Q: One arginine stands out at this site, a positive charge on a helix whose neighbours are mostly uncharged. The target is the methylated-DNA--protein-cysteine methyltransferase from Helicobacter, and the binder is a 63-residue minibinder. These are the starting sequences.
Target: MQGGVYTLQWDKDFLHFGIYEQNGYITRIEYNPNPLALAESQKTPLSNECANELQGYFAGELCSFNVPILPQGSAFELRVWRALCEIPYGEVKSYKDIAKAINAPRASRAVGNANHHNPLMILIPCHRVVHSNGTLGGYALGLEFKAKLLGLEQRFATKRR
Starting binder: MKEYEKAIKRALKRVGFPKRYSKALEKIVERFLKKAENMSPTVFEFLFLLEAQEALEKLEKKE

Structure prediction before any mutation:
């Protein structure tokens, strides 16, 4: 597995992401990676491209990604992540909507667990899944981060209309 | 469209789809190209790769 640690800018904040690839596919994105990962960093053309796309996303300039991804997980997790990828930029679905979409209508809690284990944050848009009543639910990096991602997408989605 | 054709080629190398199943592959490729404009290249390749892998597994199970 190759990749590196990137410093990206979102508004006035600086964010540190580990971006890793295997066999020509992005396989993992880590927020605030272990400092030893920085020392062992081996950036590739693909991990550089992914970092550039994420920078464009945070700037509101890129609403869809081009880099090849191949997340690893259980069969159930892959079904969930596949369904997440169909949620358009600036839109949301409920945990219940996703459970129905994967033909497991009683599995809303398990959908939440799969979202929590998403190895490719933002590229696989688990932040676009909320409760049916509009409350955020959970997010691996906390609800403030999730709300900020949704706010970014809402702002730039309306500019495209 | 060049990005979507590139994505298909890369995904097919990854899956190693046998020549004997080329008709099934052509159907998958045709379906995905028809809806390519509704997907980013990232989503397109991820979904295509998973569907191709699942199709190959089913075809080999019948043998």
């Amino acid at each position: 597995m190759q990749g590196g640690v990137y410093t990206l800018q979102w508004d006035k904040d600086f964010l540190h992401f580990g971006i890793y690839e295997q066999n020509g596919y992005i396989t993992r994105i880590e927020y605030n990676p272990n400092p030893l990962a920085l020392a062992e960093s081996q950036k590739t053309p693909l991990s550089n491209e992914c970092a550039n796309e994420l920078q464009g996303y945070f700037a509101g300039e890129l609403c869809s990604f081009n880099v090849p991804i191949l997340p690893q997980g259980s069969a159930f997790e892959l079904r969930v992540w596949r369904a997440l990828c169909e949620i358009p930029y600036g839109e949301v679905k409920s945990y219940k909507d996703i459970a129905k979409a994967i033909n497991a209508p009683r599995a809303s809690r398990a959908v939440g667990n799969a979202n929590h284990h998403n190895p490719l944050m933002i590229l696989i848009p688990c932040h676009r899944v909320v409760h049916s009543n509009g409350t955020l639910g959970g997010y691996a990096l906390g609800l403030e981060f999730k709300a900020k991602l949704l706010g970014l997408e809402q702002r730039f989605a309306t500019k495209r209309r | 469209m060049k990005e979507y054709e590139k994505a298909i080629k890369r995904a097919l190398k990854r899956v190693g789809f046998p020549k004997r199943y080329s008709k099934a592959l052509e159907k998958i490729v045709e379906r995905f190209l028809k809806k390519a404009e509704n997907m980013s290249p990232t989503v397109f390749e991820f979904l295509f790769l998973l569907e191709a892998q699942e199709a190959l597994e089913k075809l080999e199970k019948k043998e």
How does the binder meet that arginine, and what else does it touch?

A: The arginine is the target's R82. The binder's E54 forms a salt bridge with it, while L47 and L50 lie against it. All three sit on the binder's third helix, which does most of the work. Further along that helix, F46 reaches a pocket lined by the target's I69, P71, L78, W81 and C85, and V43 also touches C85. Where the helix begins, T42 hydrogen-bonds to the backbone of the target loop F65 to V67, and S40, just before it, bonds to the backbone of F65. At the other edge, E45, L49 and R10 (on the first helix) gather around the target's Y25. No experimental measurements stand behind any of this: the structures and the effects on binding are all computational predictions.

Q: Start with Q53R. Q53 is on the third helix and has no steady contact with the target. Is the Q53R variant a better binder than the current lead, which for now is the starting design?

A: Yes, it is predicted to be the better binder, so Q53R becomes the current lead. The new R53 only grazes the target's L78. Elsewhere, the binder's R14 now rests against L70, and F46 also reaches R82. The longer side chain may help by extending towards the target, but so light a touch doesn't really explain the gain.

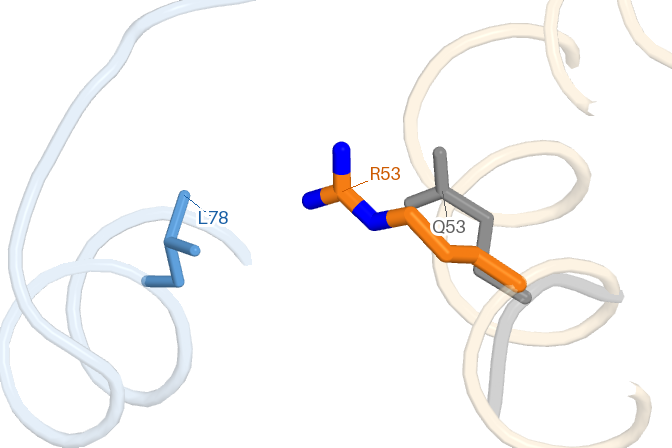
Close-up of Q53R near the target's L78, with the old side chain in gray, the new one in orange and the target in blue. These views use one predicted model apiece and draw its polar contacts as dashes; some don't hold up in repeat predictions, and the text doesn't count them.

Q: Next is V43D. V43, on the third helix, sits against the target's C85. After this mutation, is binding to the target going down?

A: Yes, it is predicted to go down, and by a large margin, so the lead stays as it was. The model no longer settles on a reliable placement for the binder, which leaves no new contacts to read. A likely reason is that aspartate puts a negative charge where a small, nonpolar side chain had been resting against the target.

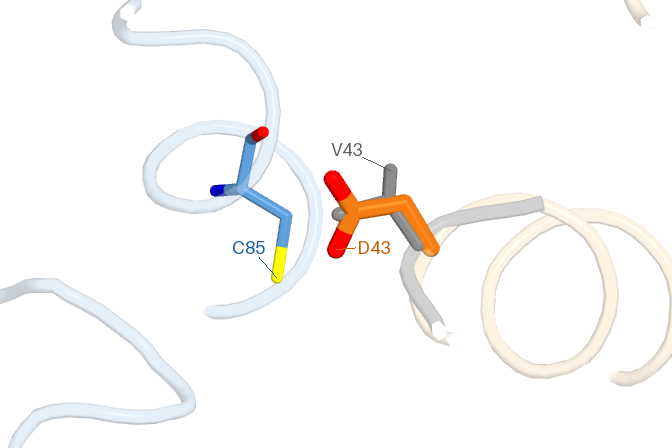
Close-up of V43D beside the target's C85.

Q: What about F46E? F46 is in the middle of the third helix, and in the current lead it touches the target's I69, P71, L78, W81, R82 and C85. Would the mutation leave the binder binding any differently?

A: Yes, much more weakly, according to the predictions. The lead is unchanged. The binder's position on the target becomes uncertain, so E46 can't be assigned contacts. Glutamate replaces a broad aromatic ring with a charged chain, and it probably can't make up for the nonpolar contact that F46 provided.

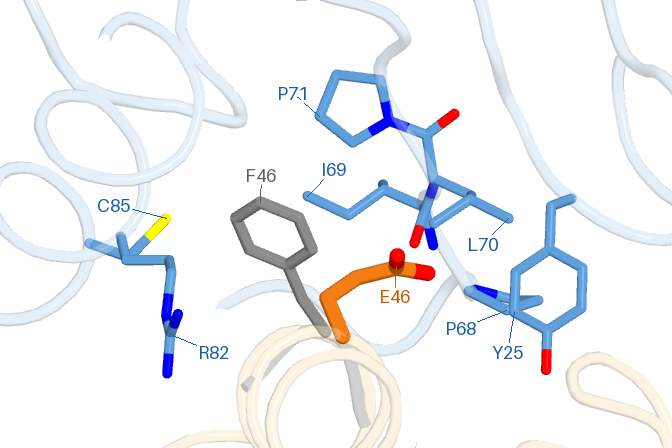
Close-up of F46E, laid onto the earlier design's pose, with the target's Y25, P68, I69, L70, P71, R82 and C85.

Q: Back to position 43, this time with V43T. The valine still lies against the target's C85. Is the V43T variant a better binder than the current lead?

A: No, the two are predicted to be on par, and the lead is kept. T43 still touches C85, and its side chain adds a hydrogen bond to that residue's backbone. Threonine is close to valine in size and carries no charge, which may be why it is tolerated where aspartate is not. The extra hydrogen bond brings no predicted advantage.

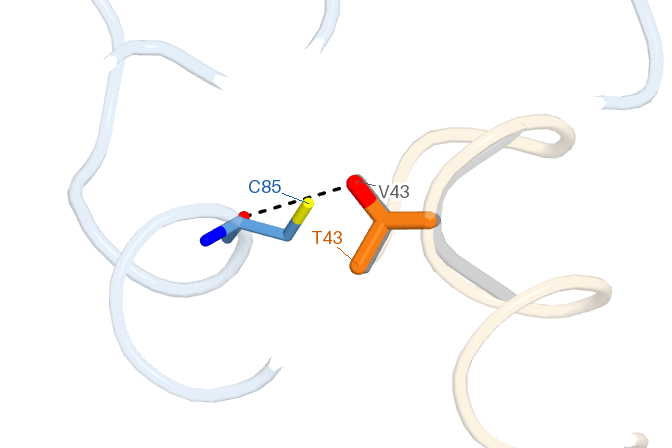
Close-up of V43T beside the target's C85.

Q: Now S40I. S40 is in the loop leading into the third helix, and it sits against the target's S64. Is binding going down after this mutation?

A: Yes, a steep drop is predicted, and the lead stays in place. The model can't place this variant with any confidence, so there are no contacts to describe for I40. Isoleucine is much bulkier than serine, and the likeliest problem is that there is little room for it beside the target loop.

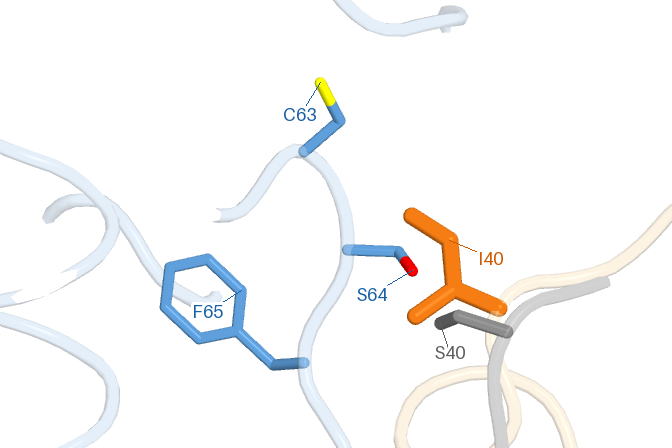
Close-up of S40I, laid onto the earlier design's pose, with the target's C63, S64 and F65.

Q: Two positions along is T42V. T42's side chain hydrogen-bonds to the backbone of the target's F65, N66 and V67 and also lies against F65, N66 and I69. Its own backbone bonds to that of F65. Would T42V bind any differently from the current lead?

A: Yes, far more weakly, by prediction, so T42 is retained. Once again the modelled complex isn't dependable enough to list contacts. Valine is nearly the same size as threonine but has no hydroxyl group, so the loss of the side chain's hydrogen bonds to the loop is the probable cause.

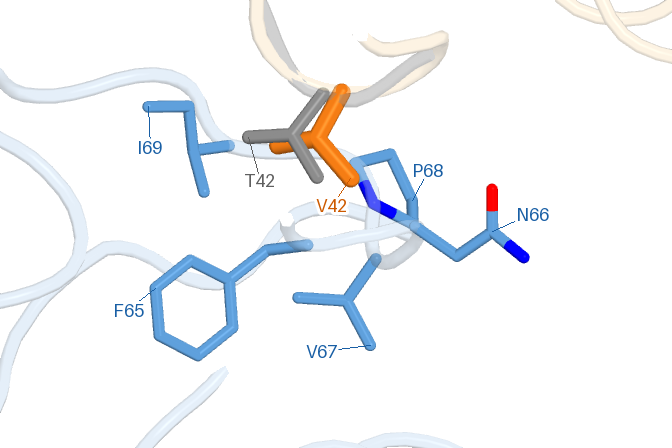
Close-up of T42V, laid onto the earlier design's pose, with the target's F65, N66, V67, P68 and I69.

Q: L25I is on the second helix, where L25 has no steady contact with the target. Is the L25I variant a better binder than the current lead?

A: Yes, it is predicted to be better, and it is carried forward, so the lead now has Q53R and L25I. I25 doesn't touch the target either. The one listed change is a loss: the binder's L47 no longer reaches the target's E86. The contacts therefore don't explain the improvement. An effect within the binder itself is possible, but nothing here shows it.

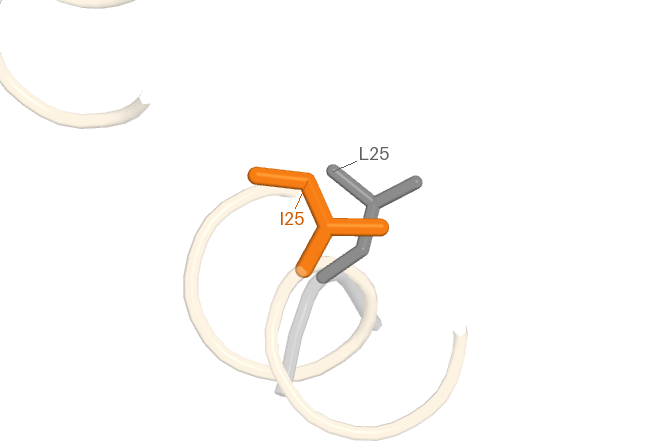
Close-up of L25I on the binder's second helix, with no target residue near enough to be drawn.

Q: Return to position 40 with S40T. In the new lead, S40 only brushes the target's S64 and F65. Is binding going down with threonine there?

A: Yes, the predicted fall is large, and the lead doesn't change. No trustworthy arrangement of the two proteins emerges, so T40's contacts are unknown. Threonine keeps serine's hydroxyl but is bulkier. That points again to size as the likely problem, since keeping the polar group isn't enough.

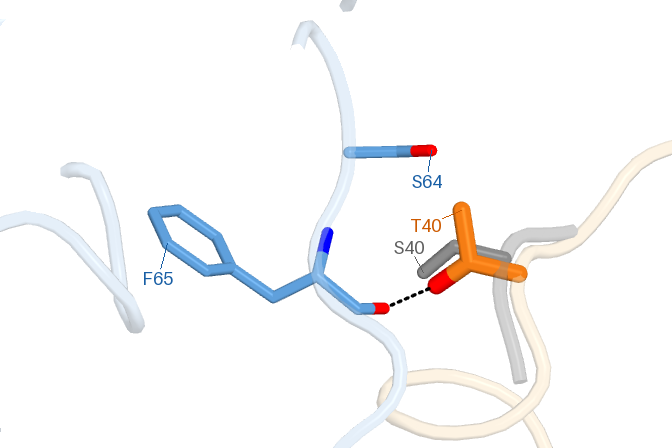
Close-up of S40T near the target's S64 and F65.

Q: Then E45A. E45, on the third helix, hydrogen-bonds to the target's Y25 and lies against it. Would its loss leave the binder binding any differently?

A: Yes, more weakly, though the predicted drop is smaller than at S40 or T42. The lead keeps E45. A45 has no steady contact with the target. Nearby, F46 loses W81 and R82, while L47 regains E86. Alanine is too short and nonpolar to replace the link to Y25, which probably accounts for at least part of the loss.

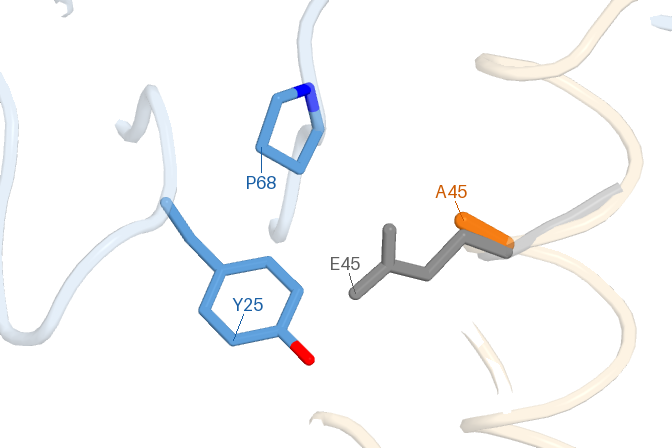
Close-up of E45A near the target's Y25 and P68.

Q: What of L47N? In the current lead, L47 lies against the target's R82. Is the L47N variant a better binder?

A: No, it is predicted to be on par, and the lead stays the same. N47 hydrogen-bonds to R82, and the binder's E51 gains a salt bridge with the same arginine. The polar contacts may roughly offset the nonpolar contact that leucine gave up, which would fit a target residue that has both a charge and a long carbon chain.

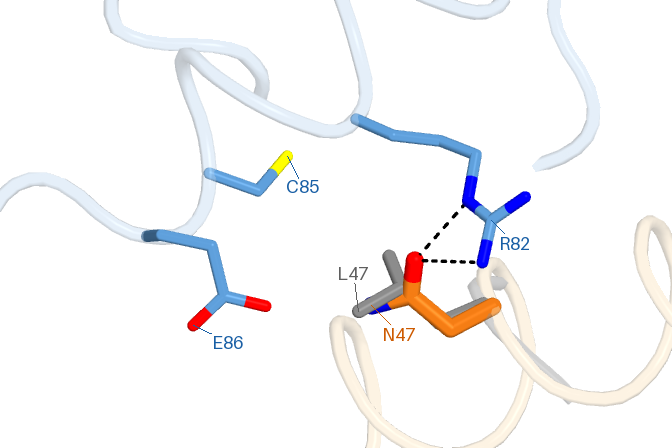
Close-up of L47N near the target's R82, C85 and E86.

Q: E45R puts the opposite charge at position 45, where the glutamate bonds to and rests against the target's Y25. Is binding going down?

A: Yes, a clear decrease is predicted, and E45 remains in the lead. R45 turns to other partners, hydrogen-bonding to N66 through both its side chain and its backbone and resting on P68. S40 also sits more firmly against S64, and L47 touches E86. Against that, R10 loses Y25 and P68, and R14 loses L70. As with alanine, the contact between position 45 and Y25 is gone, and the new contacts apparently don't compensate.

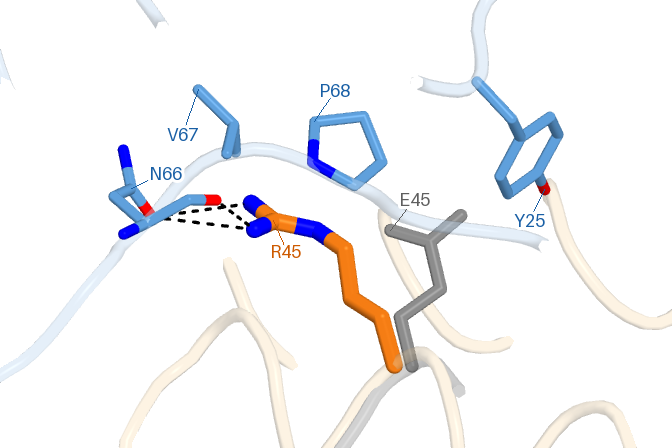
Close-up of E45R near the target's Y25, N66, V67 and P68.

Q: L50I is a subtle one. L50, on the third helix, touches the target's L78 and R82. Would isoleucine there leave binding any different?

A: Yes, much weaker, the predictions say, so L50 is kept. Yet I50 touches the same two residues, L78 and R82, and the listed contacts don't explain the result. The two side chains are equal in size but branch differently, so a poorer fit is possible, though unproven.

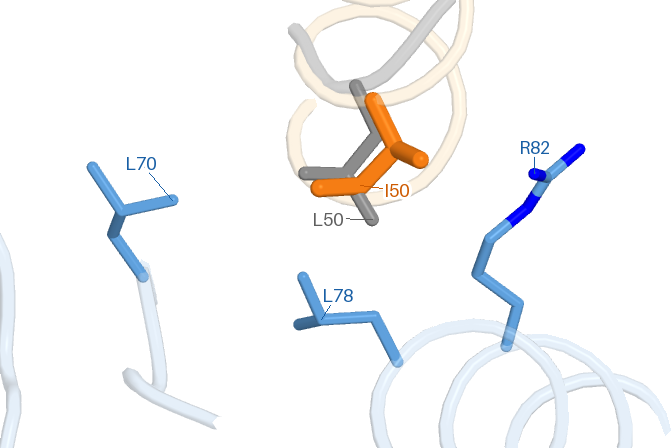
Close-up of L50I near the target's L70, L78 and R82.

Q: Position 40 comes up again with S40L. The serine still just skims the target's S64 and F65. Is the S40L variant a better binder than the current lead?

A: No, it is predicted to be a far poorer binder, and the lead is unchanged. The model is again unsure how the binder sits, so no contacts can be given for L40. Leucine, like isoleucine and threonine, is larger than serine, and crowding remains the simplest explanation for all three.

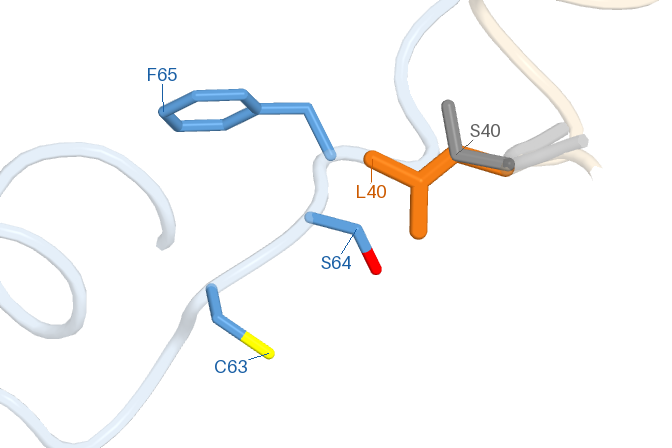
Close-up of S40L, laid onto the earlier design's pose, with the target's C63, S64 and F65.

Q: Consider L49A. L49, on the third helix, lies against the target's Y25 and L70. Is binding going down when it is cut back to alanine?

A: Yes, sharply, in the predictions, and the lead keeps L49. The variant has no well-defined predicted position on the target. Alanine is much smaller, so it probably leaves the nonpolar contact with Y25 and L70 largely unfilled.

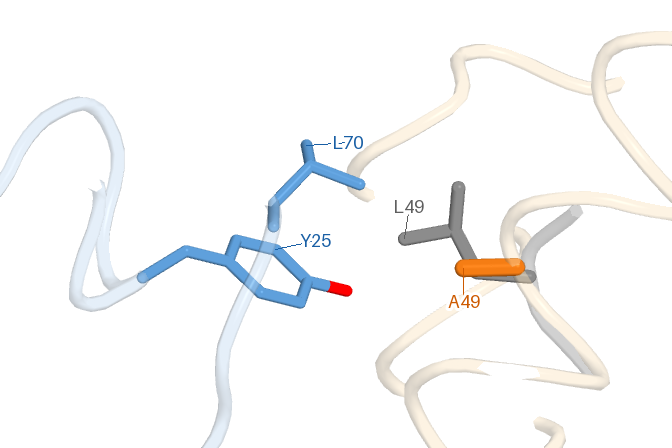
Close-up of L49A near the target's Y25 and L70.

Q: P41L is at the start of the third helix, where P41 sits against the target's N66. Would this mutation make the binder bind any differently?

A: Yes, more strongly, by prediction, so P41L joins Q53R and L25I in the lead. L41 still rests on N66, and L47 reaches E86 again. Leucine's larger nonpolar side chain may cover the loop a little better, but the contacts change too little to be sure.

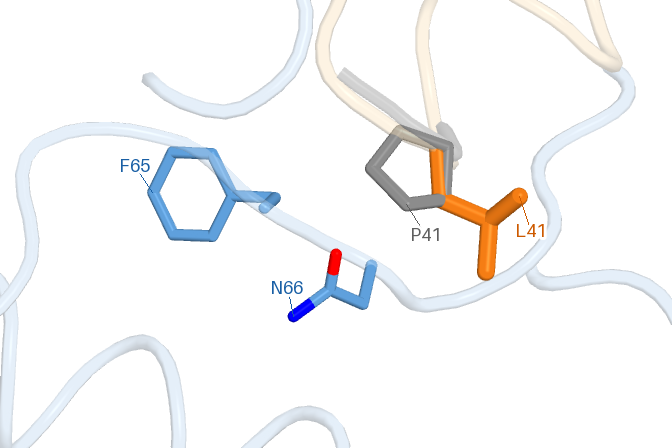
Close-up of P41L near the target's F65 and N66.

Q: E3L is on the first helix, where E3 has no steady contact with the target. Is the E3L variant a better binder than the current lead?

A: No, they are predicted to be on par, and E3 stays. L3 has no steady contact with the target either, which fits the lack of any effect.

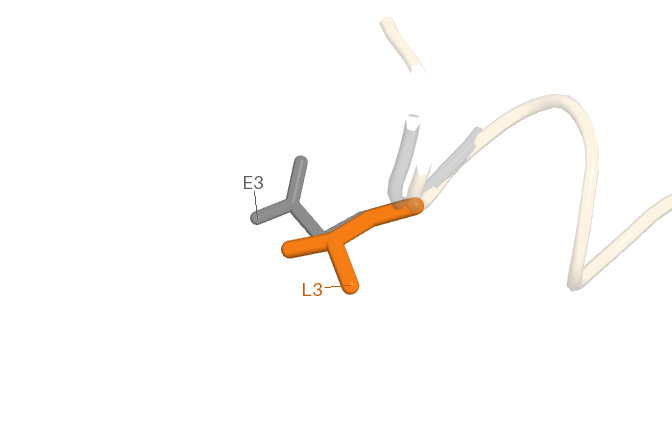
Close-up of E3L on the binder's first helix, with no target residue near enough to be drawn.

Q: And F46D? In the current lead, F46 touches the target's I69, P71, L78, R82 and C85. Is binding going down?

A: Yes, a severe loss is predicted, and the lead is unchanged. No credible binding arrangement is modelled, so D46 has no contacts to report. Aspartate, like glutamate, swaps the aromatic ring for a charge, and the same loss of nonpolar contact is the likely cause.

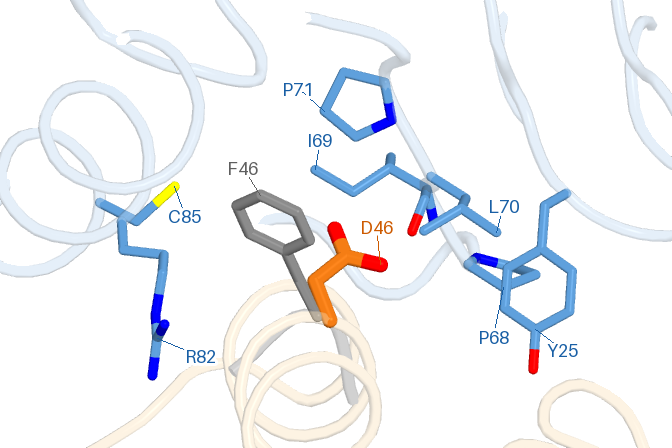
Close-up of F46D, laid onto the earlier design's pose, with the target's Y25, P68, I69, L70, P71, R82 and C85.

Q: Which design comes out best overall, and how does it compare with the start?

A: The best is the lead carrying Q53R, L25I and P41L, which is predicted to bind far better than the starting design.
Final binder: MKEYEKAIKRALKRVGFPKRYSKAIEKIVERFLKKAENMSLTVFEFLFLLEAREALEKLEKKE

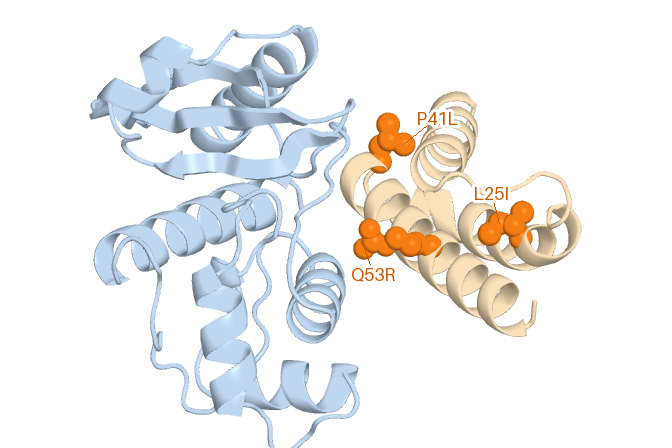
The whole final complex, with the target in pale blue, the binder in pale orange and the side chains that differ from the start shown as orange spheres.

Q: So what does this target want from a binder?

A: The predictions favor a third helix that presents a different kind of side chain to each part of the site. Position 46 needs a large aromatic residue for the pocket around I69, P71, L78 and C85, and both acidic replacements are predicted to be very damaging. Position 43 wants something small and uncharged against C85: valine and threonine do equally well, aspartate does not. At position 42, threonine's hydroxyl appears to matter for holding the F65 to V67 loop. Position 40 should stay a serine, since every larger side chain tried there is predicted to fail.

Around Y25, glutamate at 45 is favored over alanine or arginine, and leucine at 49 over alanine. Near R82, leucine is strongly favored over isoleucine at 50, for reasons the contacts don't show, while 47 accepts either leucine or asparagine. E54's salt bridge with R82 looks sensible but was never tested by mutation.

The three gains are harder to turn into rules. P41L and Q53R change contacts only modestly, and L25I doesn't touch the target at all. They suggest that positions at the rim of the interface, or away from it, are worth exploring once the central contacts are in place. E3L is a reminder that such changes may also do nothing.